The starting design was a nanobody modelled against a general stress protein from Bacteroidales. It lay across the target's strands, with CDR2 supplying much of the contact, CDR1 and CDR3 joining in, and part of the framework resting near a helix.

Target sequence: MEQSLEQRIAQMLERCEDLILASIDSDGFPRPVPMCKIHSAGINEVWVSTGADSVKVAQFRENPKAGLCYFEKGRSMVMTGYVEIICGDEKRKELWEEWMYRHYPQGPTDPNFVLLRFIGSSATIWYEGEFVHEVIAEKEM

Starting nanobody: QVQLVESGGGLVQAGGSLRLSCAASGSTSRIIMMGWYRQAPGKQRELVAAIVNGEITLYADSVKGRFTLSRDNAKNTVYLQMNSLKPEDTAVYYCNVDKRGNYWGQGTQVTVSS

Predicted complex (target, then binder):
Amino acid sequence: MEQSLEQRIAQMLERCEDLILASIDSDGFPRPVPMCKIHSAGINEVWVSTGADSVKVAQFRENPKAGLCYFEKGRSMVMTGYVEIICGDEKRKELWEEWMYRHYPQGPTDPNFVLLRFIGSSATIWYEGEFVHEVIAEKEM
Amino acid sequence: QVQLVESGGGLVQAGGSLRLSCAASGSTSRIIMMGWYRQAPGKQRELVAAIVNGEITLYADSVKGRFTLSRDNAKNTVYLQMNSLKPEDTAVYYCNVDKRGNYWGQGTQVTVSS
């Protein structure tokens, strides 16, 4: 049986270690940056970490719209969506990993340790010769 | 086309509260995002709070814990409850809907006096 879009996205997110996250600069240009995926939930929620004073954090404060791209041999995924900046202790402790001490020496409450929560609202996937595009939006009432 | 009607702005003392509302009418199915931006004089417009995909709520880091976005699905209306207001929250607040295009309210002034 053919896999659904959701199944293909879930498999790609499970394999994804690194991805491209694009913000919008003040002139309106997309700014793609490679980032390490630290967590995903469901088919359209992706978490990465960054420094509090990074260019990307400043840009998402002004414009939360974002693009996300991941590819591997024979497969690619592009999403558009929105980013939330997360500084709260609960989520930072939850998603903390020991390797992060190299970047955030004060641990999960290091003031420079900031999470970005990407919520995808559309997905375009190429999967071994097949293109699928879907908008994830509020269901009709 | 989507029409947006905002209400609830005004003048309030620091520490006080206001509740903004935004009612959407017209073609309101398949909304990707609905929420609030704000723009203070001389500053860039910034996201305050949004509901994405009809389910997931996002907040600007500067308002977390103080502002709550909620929704009345029956009325296609979002509410922004703003508590513990600070002078820094003074801005024009704009309702925004993303439905494969951006629709904006006229804006409502919020002024927080010290």

Every structure and binding outcome here came from computation rather than experiment. Residues are numbered sequentially along each chain, not by an antibody scheme.

The target's Tyr82 sat against the binder's Met33 and Val52 and hydrogen-bonded to its Asp98. The target's Glu84 met the binder's Leu58, Lys64 and Tyr59 backbone, while framework residues Tyr37 and Leu47 covered the target's Pro64. Each trial applied one or more swaps to the working design, meaning the best design so far.

Trial 1 made the swap I56T in CDR2, where isoleucine rested on the target's Ile119. It was predicted to be helpful and entered the working design. Threonine kept the same contact, so the contacts did not explain the gain, though a smaller, more polar side chain may suit a partly exposed spot.

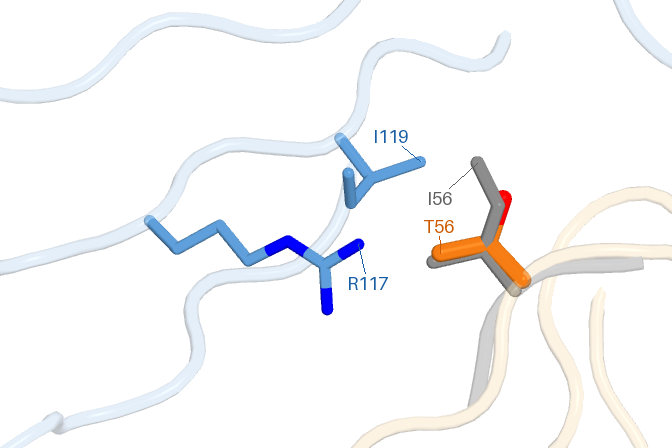
I56T beside the target's Arg117 and Ile119, with the old side chain in gray, the new one in orange and target residues in blue. Dashes in these pictures mark polar contacts in a single prediction; a bond that most other predictions lack is treated as absent in the text.

Trial 2 combined S29W, I32K, T56I and T57H. Thr56 lay on the target's Ile119, while the others only grazed the target: Ser29 at Lys139 and Met141, Ile32 at Tyr82 and Ser121, and Thr57 at Glu84 and Arg117. The set was predicted to be very harmful, even though Lys32 settled against the target's Tyr82 and Met33 reached its Pro64. Undoing the earlier swap probably contributed, but the effects could not be separated.

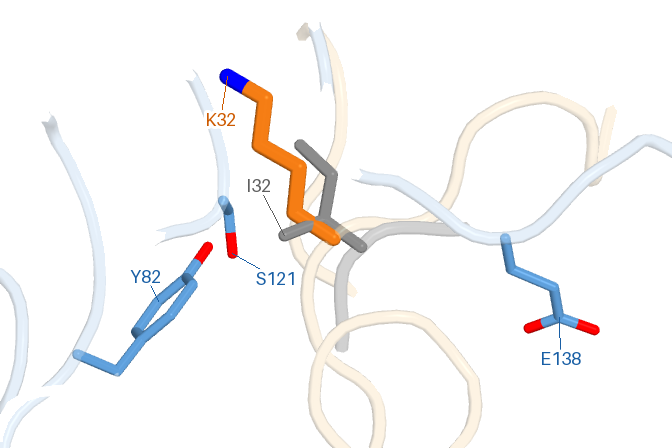
I32K with the target's Tyr82, Ser121 and Glu138.

Trial 3 brought R30Y, T56M, T57N and L58N. Arg30 had skimmed the target's Glu138 and Glu140, and the CDR2 residues had lain along its Ile119, Arg117 and Glu84. Predicted to be strongly harmful, this variant could not be placed reliably on the target. Changing three consecutive CDR2 residues may have spoiled their fit.

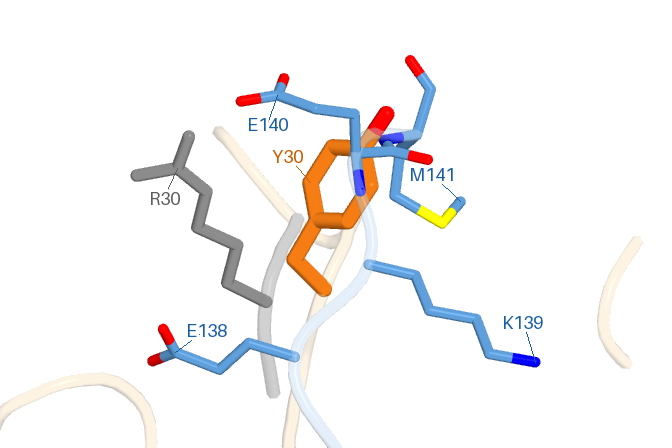
R30Y laid onto the earlier design's pose, near target residues Glu138 to Met141.

In trial 4, the swaps were S29L, R30I, Y59A and R100K. Ser29, Arg30 and Arg100 lightly touched the target's C-terminal stretch, and Tyr59 bonded through its backbone to the target's Glu84. Together they were predicted to be very harmful. Ala59 kept the backbone bond, Leu29 and Ile30 stayed peripheral, Lys100 found no lasting partner, and Ile32 leaned onto the target's Tyr82. Nothing in these contacts accounted for so large a drop.

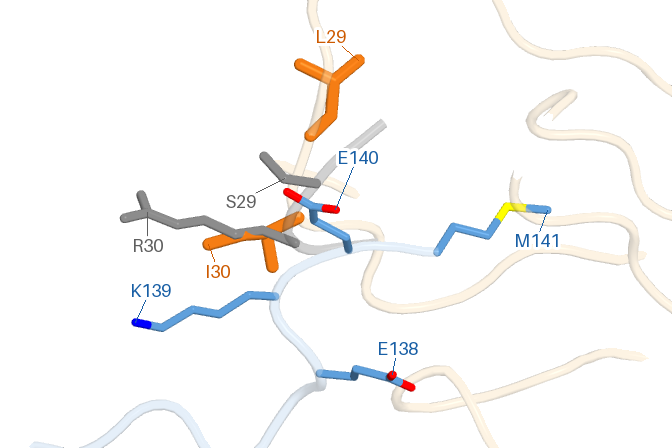
R30I and S29L alongside target residues Glu138 to Met141.

Trial 5 tested D98Y alone. This CDR3 aspartate formed a salt bridge with the target's Lys65 and a hydrogen bond with its Tyr82. The swap was predicted to be severely harmful, and no trustworthy pose emerged. Tyrosine lacks the charge to pair with lysine, and its ring may not have fitted.

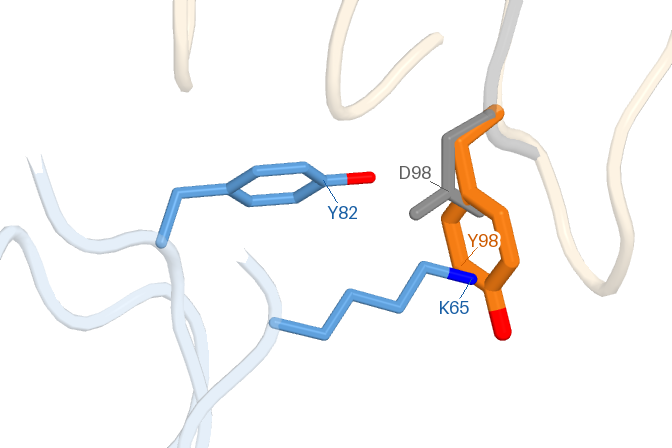
D98Y superimposed on the earlier pose, with the target's Lys65 and Tyr82.

Trial 6 joined R30N, I32R, L58I and R100G. Leu58 sat against the target's Glu84. The rest made glancing contact with the target, Arg30 at Glu138 and Glu140, Ile32 at Tyr82 and Ser121, and Arg100 at Val135. The combination was predicted to be helpful, and all four swaps were carried forward.

Arg32 lay against the target's Tyr82 and hydrogen-bonded to its Thr80 and Ser121. Ile58 stayed on the target's Glu84, Asn30 remained marginal, and Gly100 made no stable contact. Elsewhere, the binder's Met33 reached the target's Pro64 and its Leu47 gained a backbone bond to the target's Arg61, while its Asn53 lost a bond to the target's Ser121. The nanobody may have seated better overall, but no single swap could claim the credit.

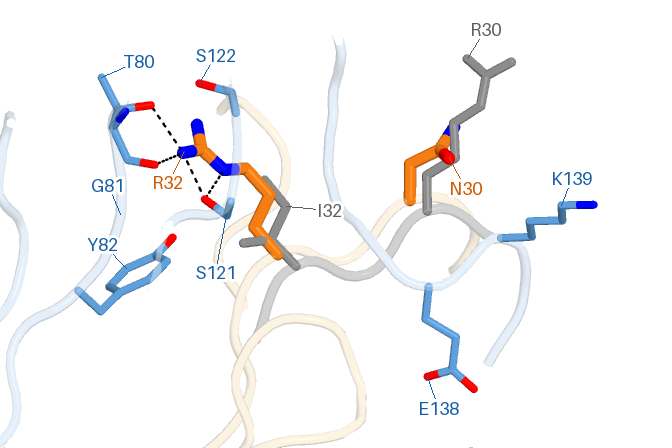
I32R and R30N with target residues including Thr80, Tyr82, Ser121 and Glu138.

Trial 7 introduced R32G, N53L, I58L and D98E. Arg32, Ile58 and Asp98 held the target's Thr80, Glu84 and Lys65 respectively, and Asn53 bonded to the target backbone at Gly120 and Ile136. These changes were predicted to be very harmful. Gly32 and Leu53 lost their predecessors' hydrogen bonds, Leu58 touched the target's Pro64 and Glu84, and Glu98 kept the salt bridge but not the bond to Tyr82. The binder's Tyr37 and Val52 also lost some packing. The combined loss of polar contacts was a plausible cause.

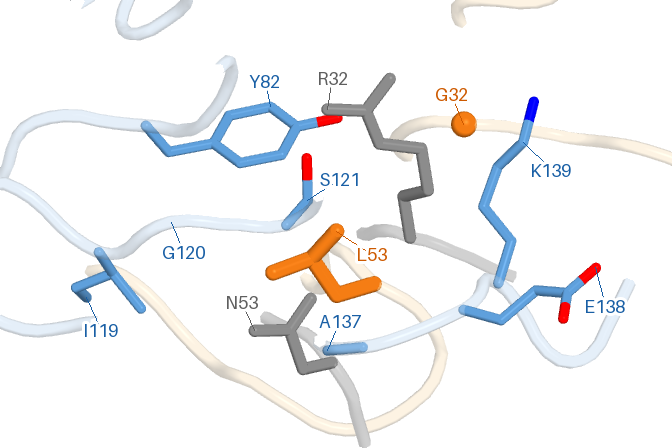
N53L and R32G near the target's Tyr82, Gly120, Ser121 and Ala137.

Trial 8, D98Q, replaced the partner of the target's Lys65 and Tyr82 with a neutral amide. It was predicted to be highly harmful, leaving the binding pose uncertain. Glutamine can still hydrogen-bond, so the missing charge or extra length probably mattered.

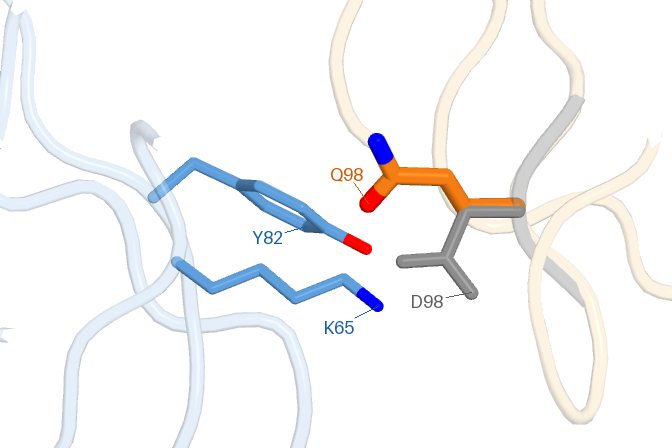
D98Q placed on the earlier pose beside the target's Lys65 and Tyr82.

Trial 9 grouped R32S, T57K, Y59R and D98Y. Arg32 and Asp98 both touched the target's Tyr82, while Thr57 and Tyr59 lay by its Glu84. The group was predicted to be very harmful and gave no dependable pose. D98Y had done similar damage alone and may have been enough.

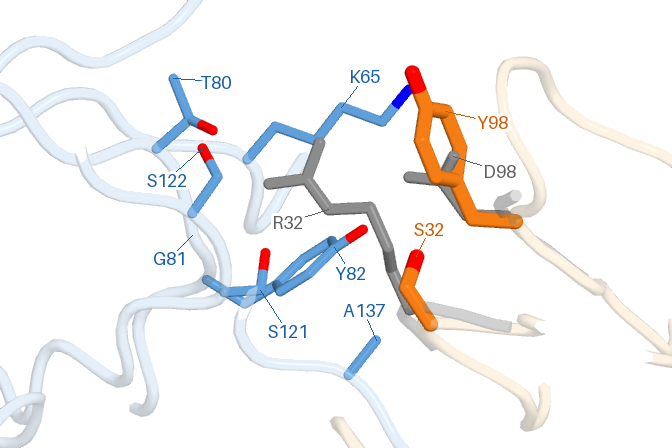
R32S and D98Y overlaid on the earlier pose, with the target's Lys65, Thr80, Tyr82 and Ser121.

Trial 10 made S29T, R32V, G54R and I58L. Ser29 and Gly54 brushed the target's tail, Arg32 bonded to its Thr80 and Ser121, and Ile58 met its Glu84. This set was predicted to be harmful. Thr29 had no lasting contact and Val32 only faint ones, although Arg54 reached the target's Met141 and Leu58 its Tyr82 and Glu84. The contacts that Met33 and Leu47 had gained in trial 6 disappeared, suggesting a shift in seating.

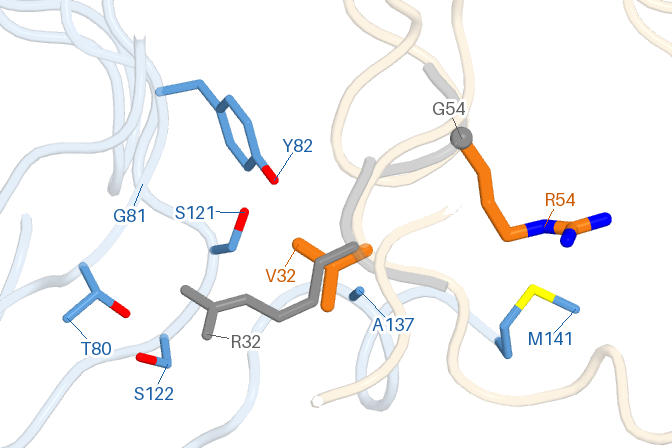
R32V and G54R with the target's Thr80, Tyr82, Ser121 and Met141.

With D98I, trial 11 put a hydrophobic side chain where aspartate bonded to the target's Lys65 and Tyr82. The swap was predicted to be strongly harmful. Ile98 scarcely reached either residue, and the binder's Arg32, Met33 and Leu47 each lost contacts. Asp98 therefore seemed to steady the wider interface.

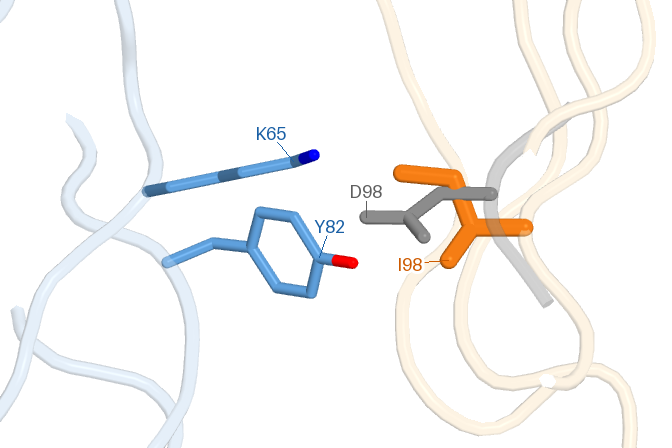
D98I facing the target's Lys65 and Tyr82.

Trial 12 was R32N, shortening the residue that bonded to the target's Thr80 and Ser121 and lay on its Tyr82. It was predicted to be harmless but no improvement, so the working design kept arginine. Asn32 retained the Tyr82 contact without the hydrogen bonds, and the binder's Asn53 regained its bond to Ser121, perhaps compensating.

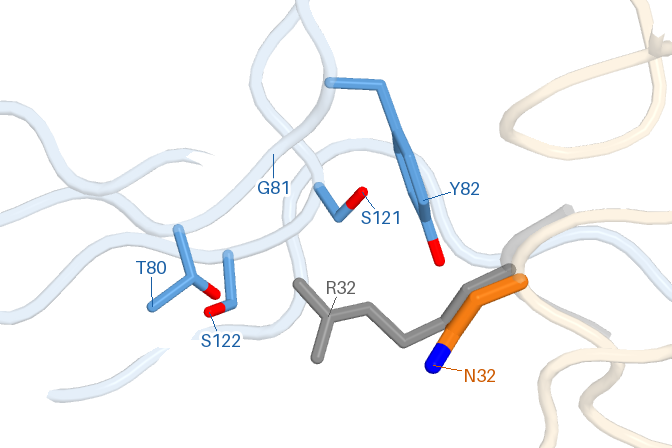
R32N next to the target's Thr80, Tyr82 and Ser121.

In trial 13, V52L enlarged a CDR2 residue nestled against the target's Tyr82 and Ile119. One extra carbon was predicted to be very harmful. Leu52 touched the same residues, but the binder's Arg32 lost its hydrogen bonds. Since those had been dispensable in trial 12, crowding of a snug site was the likelier explanation.

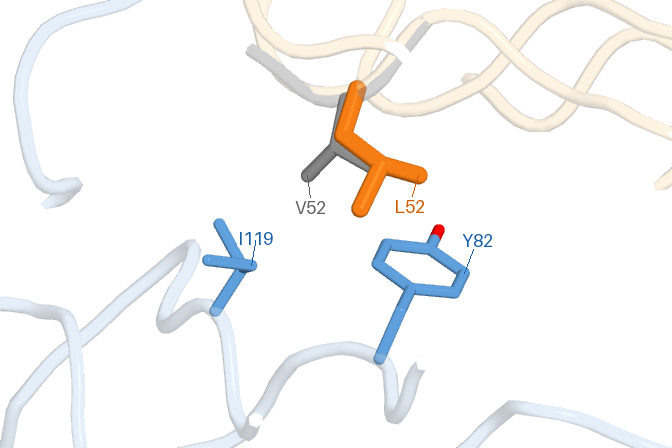
V52L with the target's Tyr82 and Ile119.

Trial 14 used D98A to trim away the carboxylate that engaged the target's Lys65 and Tyr82. This was predicted to be severely harmful, with no reliable pose. Because alanine is small, bulk alone could not explain the results at this position, which pointed to a need for the acidic group.

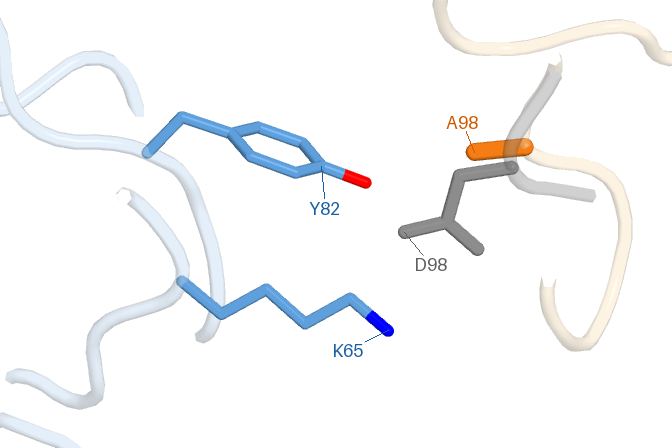
D98A mapped onto the earlier pose, with the target's Lys65 and Tyr82.

Trial 15, R32I, restored the original residue where arginine contacted the target's Thr80, Tyr82 and Ser121. The reversal was predicted to be harmless, changing little, and was not adopted. Ile32 only grazed the target and Met33 left the target's Pro64, while Asn53 again bonded to its Ser121. The gain in trial 6 thus probably owed more to the other three swaps than Arg32's new bonds had suggested.

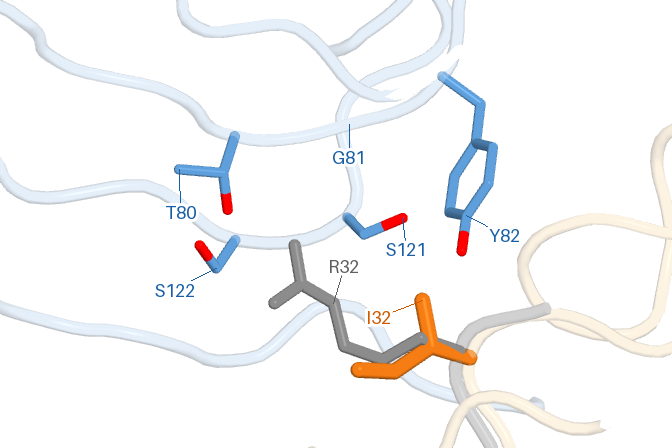
R32I beside the target's Thr80, Tyr82 and Ser121.

The best design overall came from trial 6 and carried R30N, I32R, I56T, L58I and R100G. It was predicted to be far better than the start, with a confidently modelled interface.

Final nanobody: QVQLVESGGGLVQAGGSLRLSCAASGSTSNIRMMGWYRQAPGKQRELVAAIVNGETTIYADSVKGRFTLSRDNAKNTVYLQMNSLKPEDTAVYYCNVDKGGNYWGQGTQVTVSS

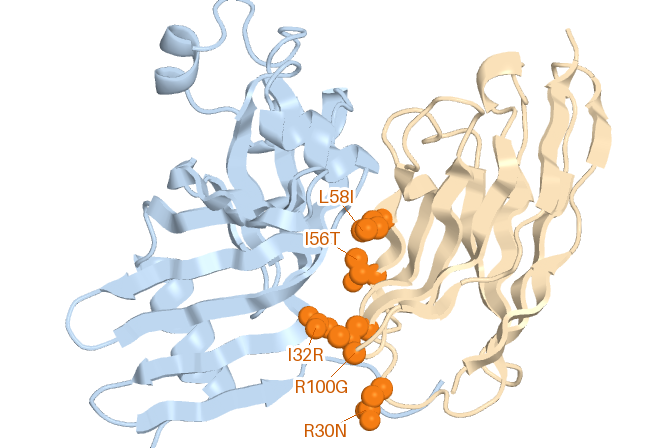
The final complex, with the target in pale blue, the binder in pale orange and side chains that differ from the start as orange spheres.

Against this target, the predictions favor a binder that surrounds Tyr82 and pairs with Lys65. The clearest preferences on the binder are a short, acidic aspartate at 98 and a compact valine at 52. Threonine is favored over isoleucine at 56, against the target's Ile119. Less directly, the models support keeping Asn53 for its bonds to the target backbone, Ile58, Tyr59 and Lys64 around the target's Glu84, and Tyr37 and Leu47 over its Pro64.

Binder position 32 is more forgiving, accepting arginine, asparagine or isoleucine about equally, so extra hydrogen bonds there need not improve predicted binding. The predictions argue against neutral residues at 98 and the larger leucine at 52, and, more tentatively, against changing several CDR2 contacts at once.